# Minibinder replacements against an actinomycete ATP-binding protein

A histidine sits near the start of a helix in the target, an ATP-binding protein from Actinomycetes, close to where the chain leaves its first strand. That strand and helix make up most of the site. The starting 75-residue minibinder lays a strand alongside the target's strand and rests two helices against its helix. All structures and outcomes here come from model predictions, and none from experiment.

Target sequence, possibly a single domain of the protein: MATVELSFTPLPAHVRTARLIAAAVARRSGVAESLLDEVRLAVGEACSRAVEEHQLHCPAEPVRLALSDIAGRFEVEVTDTSGHGTGSRPGGRGGGDGAGLPAGFGIAVIAGLAEEVEISETPTGTSIRMSWPSAGRPG

Starting binder: DEEEEEFEIEDYEYDDEGNAYNQIRLRYKGDGEKDKTFTVRGPDPRAQLKFLLKFLKKLGIDPEDVAELEEYLKQ

The two are predicted to dock like this:
């Protein structure tokens, strides 16, 4: 069971780094090669979202990323401390009047890339947890 | 044996609250109680990534992923 935690300044360059580290850990954990692009894309999307939230609300605070391999599942959790949940807003800041530009659209894209997605909202921020099967590669 | 390593790259800045600008911290806990914490602080993300590249190679990163990182670092 390996656990890797990253925390980084909210900069675009670190999103690229996070994607590459996540793919490397996923491969080492036995995630199928055919899924590694999905890991890269999902982690990139989640980290880009967190970086954007931090740049808007707390640019000095680091973004946190946790990578775990537990019981045949590779899990990635991206946590922001922006003090801004990703929960629905009752038509407050929608881009279009009555247009379908929901704040959760990026999360729906992530759900299409990861086998499972769980979102946790707190007063301090949002945590997006994604997972893929690690196929039980023998260690 | 558990080891912790910290590196500060020159020209390091802190904000008014003492938070390090442009920091990456990586904590690895392996199966076998070999924990490693690797922290790099500095203003240059490229310099930070050079240190992380050595650590990523210990994690068994694909040659393709390493080549992409190395190409990025050449800019």

Each variant is built from and compared with the reference, the best design up to that point.

## Glycine 30 to alanine

Gly30, on the binder's pairing strand, only grazes the target's Met1. Once alanine is in the sequence, predicted affinity is higher, and the variant becomes the reference. Ala30 meets the target's Ala2, and binder Asp31 gains a backbone hydrogen bond with Met1. Alanine is less flexible than glycine and may steady this end of the pairing.

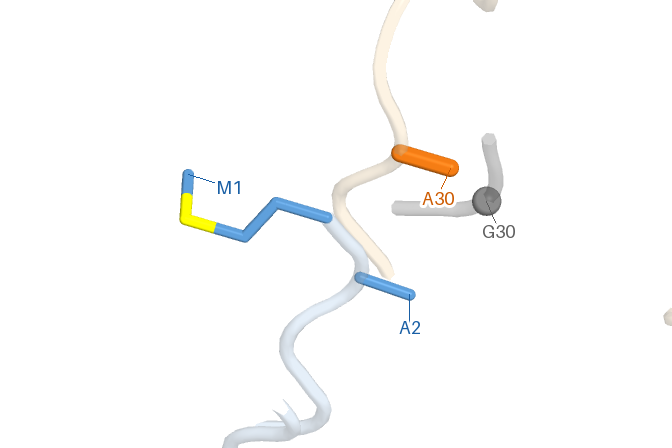
Glycine 30 to alanine beside target Met1 and Ala2, with the old side chain gray, the new one orange and target residues blue. Here and below, any dashes link polar atoms that lie close in one sampled model; a bond that most other predictions lack is treated as absent in the text.

## Tyrosine 28 to aspartate

Binder Tyr28, on the same strand, lies against the target's Ala2. If the binder takes on aspartate, its engagement is expected to be impaired, so tyrosine stays. The variant cannot be placed on the target with confidence. A short, charged side chain is probably a poor substitute for a ring covering nonpolar surface.

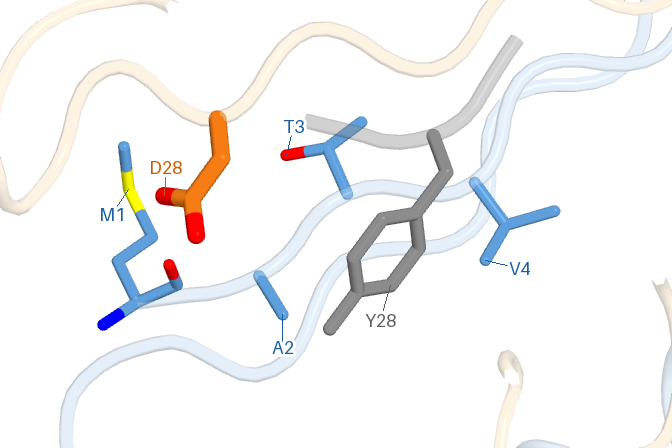
Tyrosine 28 to aspartate, laid onto the earlier design's pose, with target Met1, Ala2, Thr3 and Val4.

## Glutamine 23 to glutamate

Binder Gln23 is a strand residue held to the target's Thr9 by backbone hydrogen bonds. The predicted verdict for glutamate is an equivalent binder, and the reference stands. The same bonds form, which likely explains why the added charge matters little.

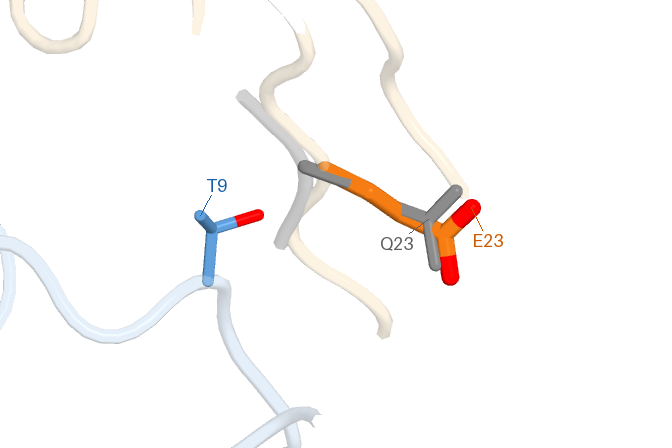
Glutamine 23 to glutamate beside target Thr9.

## Aspartate 65 to glutamate

Asp65, in the binder's second helix, touches the target's Arg27 and Arg28 and forms a salt bridge with Arg27. With glutamate in place, computed affinity is about the same, and the replacement is not kept. Glu65 touches both arginines, with a hydrogen bond involving backbone replacing the bridge to Arg27. Either acid seems to suit this positive patch.

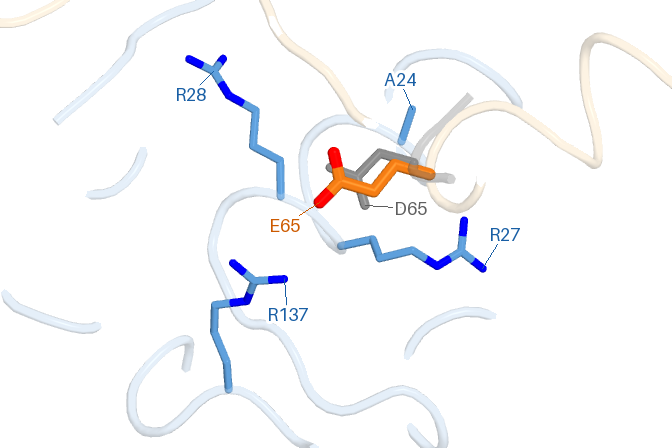
Aspartate 65 to glutamate with target Ala24, Arg27, Arg28 and Arg137.

## Isoleucine 61 to phenylalanine

Ile61, in the loop between the binder's helices, rests on the target's Arg28. If the binder takes on phenylalanine, its modelled engagement is greatly enhanced, and this becomes the reference. The ring reaches the target's Ala24 and Val25 as well as Arg28, probably covering a nonpolar patch that isoleucine leaves partly open. Elsewhere, binder Lys29 gains contact with target Glu5, while binder Asp65 loses contact with target Arg27.

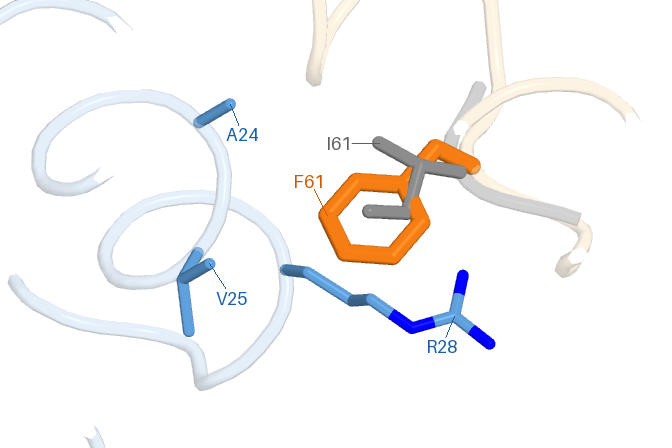
Isoleucine 61 to phenylalanine with target Ala24, Val25 and Arg28.

## Asparagine 22 to threonine

Asn22, on the binder's strand, touches the target's Leu11 and hydrogen-bonds to His14. The threonine variant is predicted to be an impaired binder and is dropped. Thr22 touches target Thr9, Leu11 and His14 but lacks the hydrogen bond. That loss may outweigh the extra packing and a new salt bridge from binder Arg27 to target Glu5.

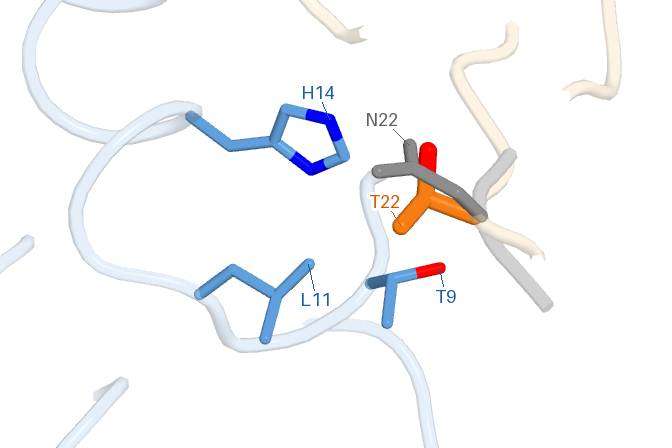
Asparagine 22 to threonine with target Thr9, Leu11 and His14.

## Isoleucine 24 to valine, arginine 25 to threonine, aspartate 31 to proline, glutamine 48 to arginine

On the binder's strand, Ile24 contacts the target's Phe8, His14 and Thr17, and Arg25 pairs with Ser7 through the backbone. In the following loop, Asp31 bonds to target Met1, while Gln48 in the first helix bonds to target His14. Once all four replacements are in, expected affinity is lower, and the set is discarded.

Val24 loses target Thr17, whereas Thr25 and Arg48 keep their predecessors' bonds. Pro31 touches Met1 without bonding to it. Proline has no backbone NH to donate, making it a plausible culprit, but no replacement is isolated here.

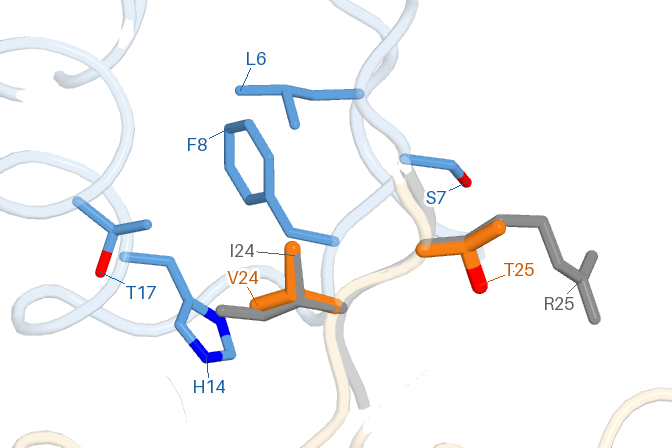
Isoleucine 24 to valine and arginine 25 to threonine with target Leu6, Ser7, Phe8, His14 and Thr17.

## Proline 45 to glutamate

Pro45, in the binder's first helix, sits against the target's Ala13. With glutamate, engagement is predicted to be preserved, and the reference keeps proline. Glu45 makes the same contact, suggesting that it does not depend on the proline ring.

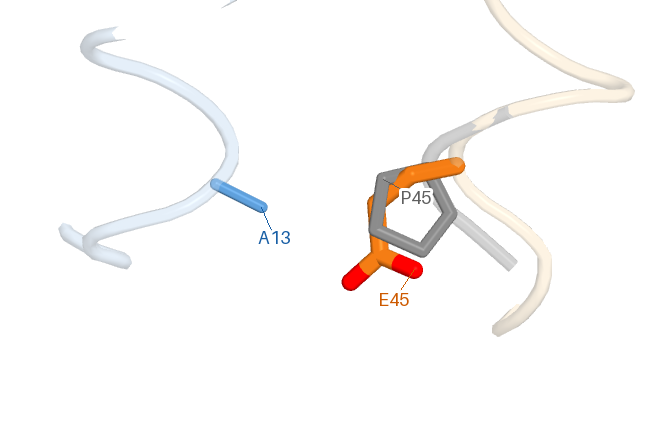
Proline 45 to glutamate beside target Ala13.

## Lysine 29 to threonine

Binder Lys29 pairs its backbone with the target's Thr3 and forms a salt bridge with Glu5. The computed verdict for threonine is an equivalent binder, so lysine remains. Thr29 keeps the pairing but gives up Glu5, and binder Ala30 settles against target Ala2. The bridge may add little, or threonine's preference for strands may offset its loss.

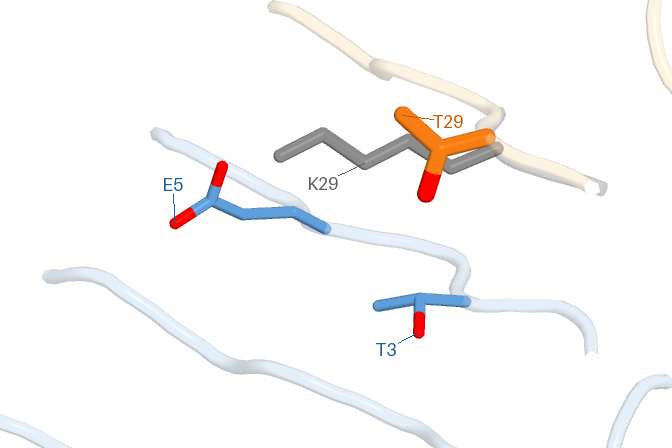
Lysine 29 to threonine with target Thr3 and Glu5.

## Aspartate 31 to tyrosine

Binder Asp31 bonds to the backbone of the target's Met1 through both main chain and side chain. Once tyrosine is in the sequence, predicted affinity is essentially unchanged, and the reference stands. Tyr31 retains only the main-chain bond, so the side-chain bond appears dispensable.

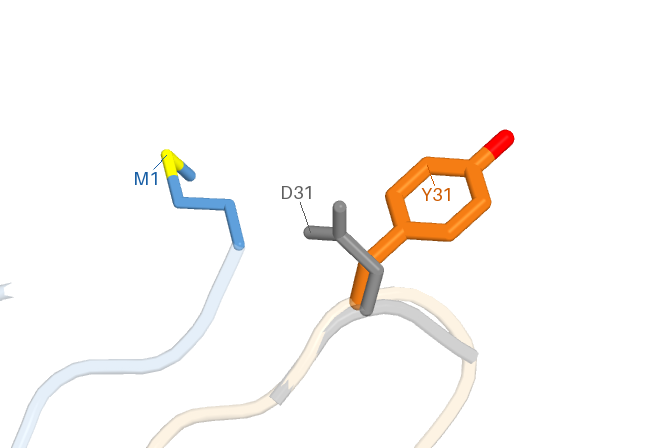
Aspartate 31 to tyrosine beside target Met1.

## Leucine 59 to tryptophan, aspartate 65 to valine, valine 66 to isoleucine, tyrosine 72 to tryptophan

Leu59, in the binder's first helix, brushes the target's Arg28. In the second helix, Asp65 forms salt bridges with target Arg28 and Arg137, Val66 grazes Ala24, and Tyr72 lies on Arg16 and Leu20. If the binder takes on this set, its engagement is expected to be severely impaired, and none of it is kept.

Trp59 and Ile66 make no lasting target contact, Val65 touches only Ala24, and Trp72 only Arg16. Binder Gly60 also loses its backbone bond to target Arg28, although binder Glu64 gains a bridge to target Arg27. Removing an acid from beside the arginines may be costly, but the blame cannot be assigned to one replacement.

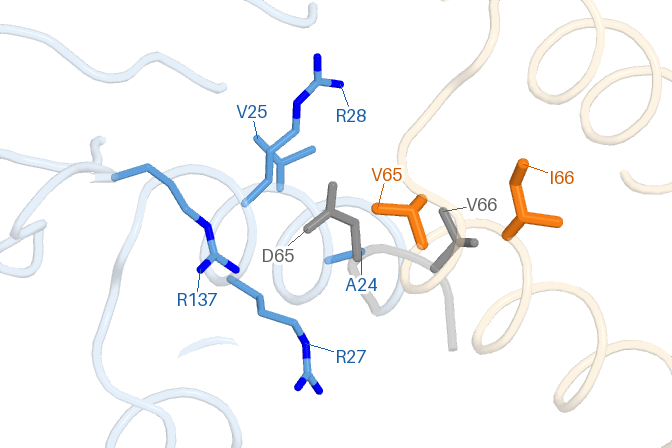
Aspartate 65 to valine and valine 66 to isoleucine with target Ala24, Val25, Arg27, Arg28 and Arg137.

## Asparagine 22 to glutamine

Binder Asn22 touches the target's Leu11 and bonds to His14. The glutamine variant is modelled as an impaired binder, so asparagine stays. Gln22 keeps Leu11 but misses the histidine, perhaps because its longer side chain misplaces the amide. As with threonine, weaker predicted binding accompanies the loss of this bond.

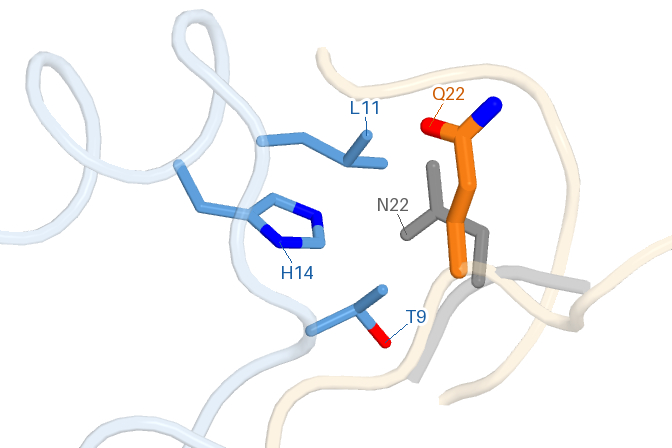
Asparagine 22 to glutamine with target Thr9, Leu11 and His14.

## Tyrosine 21 to threonine, isoleucine 24 to leucine, aspartate 31 to threonine, glutamate 68 to phenylalanine

Binder Tyr21, in a loop, skims the target's Thr9. Binder Ile24 contacts target Phe8, His14 and Thr17, and Asp31 bonds to Met1. Glu68, in the second helix, touches target Leu20 and forms a salt bridge with Arg40. Once these replacements are in, computed affinity is lower, and the reference is retained.

Thr21 remains marginal, Leu24 trades target His14 for Leu6, and Thr31 keeps the main-chain bond. Phe68 touches target Ala23, Leu36 and Arg40 but cannot form a salt bridge, and binder Asp65 loses its bridge to target Arg28. Lost charge pairing could explain the result, though the individual effects are unresolved.

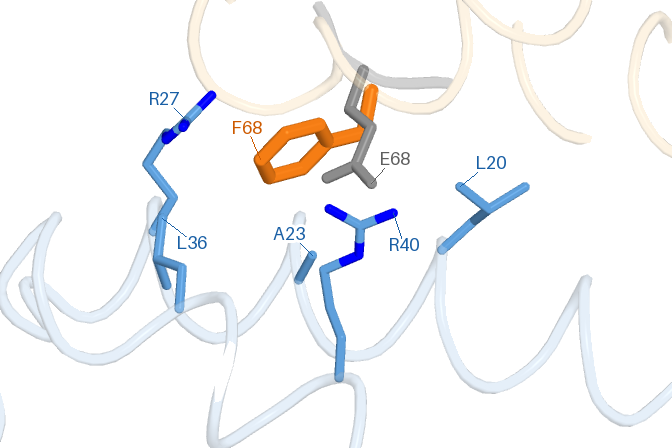
Glutamate 68 to phenylalanine with target Leu20, Ala23, Arg27, Leu36 and Arg40.

## Asparagine 22 to serine, isoleucine 24 to valine, arginine 25 to threonine, aspartate 65 to glutamate

Binder Asn22 touches the target's Leu11 and bonds to His14, Ile24 contacts Phe8, His14 and Thr17, and Arg25 pairs with Ser7. Binder Asp65 bridges to target Arg28 and Arg137. With these four replacements, engagement is predicted to be enhanced, and the variant becomes the reference.

Ser22 keeps the His14 bond and adds target Thr9, Val24 exchanges Thr17 for Leu6, and Thr25 maintains the pairing. Glu65 touches target Arg27 and keeps the Arg28 bridge, but not the one to Arg137. Binder Tyr12 now reaches target Thr9, Leu11 and the backbone of Pro59, possibly because serine leaves it room. The credit belongs to the set: Val24 and Thr25 also appear in a variant that fares worse, and Glu65 alone makes little difference in an earlier reference.

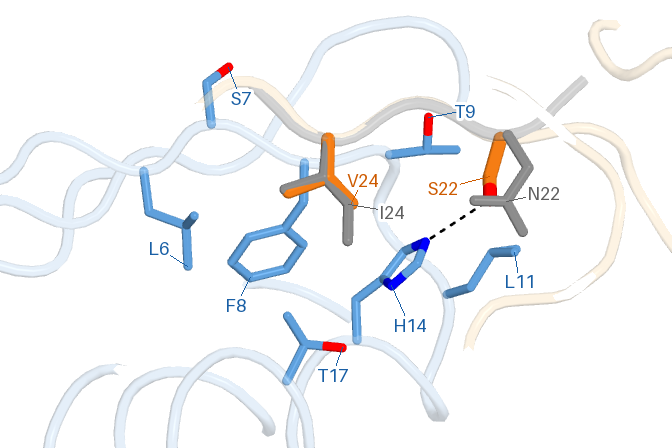
Isoleucine 24 to valine and asparagine 22 to serine with target Leu6, Ser7, Phe8, Thr9, Leu11, His14 and Thr17.

## Valine 66 to leucine

Val66, in the binder's second helix, is only just in reach of the target's Ala24. The expected verdict for leucine is an equivalent binder, and valine stays. Leu66 is equally peripheral, which may be why little changes, although binder Leu69 loses contact with target Leu20.

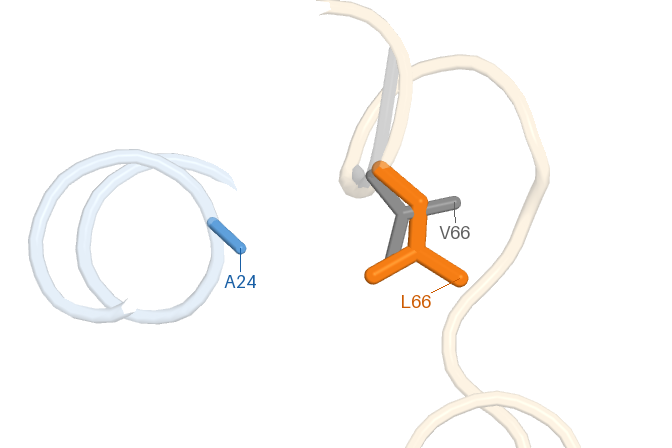
Valine 66 to leucine beside target Ala24.

## Tyrosine 12 to tryptophan, glutamine 23 to histidine, glutamate 65 to methionine, tyrosine 72 to histidine

Binder Tyr12, in a loop, contacts the target's Thr9, Leu11 and Pro59, and Gln23 pairs with Thr9. Binder Glu65 meets target Arg27 and Arg28, and Tyr72 covers Arg16 and Leu20. Once all four are replaced, predicted affinity is far lower, and the reference stands. No reliable pose emerges, so contacts cannot explain the drop. Removing the Tyr12 hydroxyl and the Glu65 charge together is one possible cause.

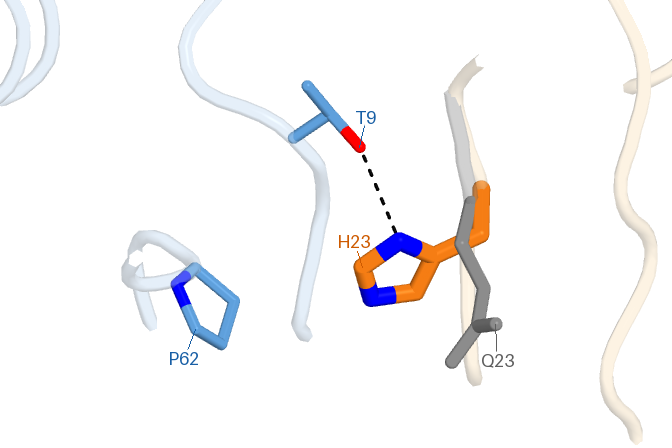
Glutamine 23 to histidine with target Thr9 and Pro62.

## The resulting design

The overall best design carries Ser22, Val24, Thr25, Ala30, Phe61 and Glu65. It is predicted to bind far better than the start, with a confidently modelled interface.

Final binder: DEEEEEFEIEDYEYDDEGNAYSQVTLRYKADGEKDKTFTVRGPDPRAQLKFLLKFLKKLGFDPEEVAELEEYLKQ

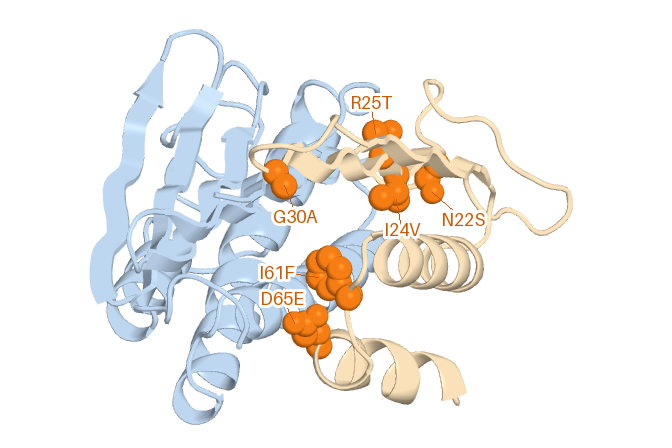
The whole final complex, with the target pale blue, the binder pale orange and side chains that differ from the start as orange spheres.

## What the target wants from a binder

The predictions favor continuous backbone pairing from binder position 23 to 31, along target Thr9 to Met1. Side chains can vary singly at 23, 29 and 31, though proline at 31 removes a backbone bond. Alanine is preferred to glycine at 30. Binder positions 24, 26 and 28 present hydrophobic or aromatic side chains to the target's strand, and aspartate at 28 is best avoided.

At target His14, the models favor a small polar residue at binder position 22 that keeps the hydrogen bond, meaning asparagine or, within its set, serine rather than threonine or glutamine. Binder Gln48 supplies another bond to the histidine, and Tyr12 extends the interface to target Pro59.

On the target's helix, the clearest predicted gain from one replacement is phenylalanine at binder position 61, over Ala24, Val25 and Arg28. The favored designs also keep acids at binder positions 65 and 68, facing target Arg27, Arg28 and Arg40, and tyrosine at 72, over Arg16 and Leu20. Every variant that makes either acid nonpolar or replaces that tyrosine is predicted to bind worse, though always in combination with other replacements.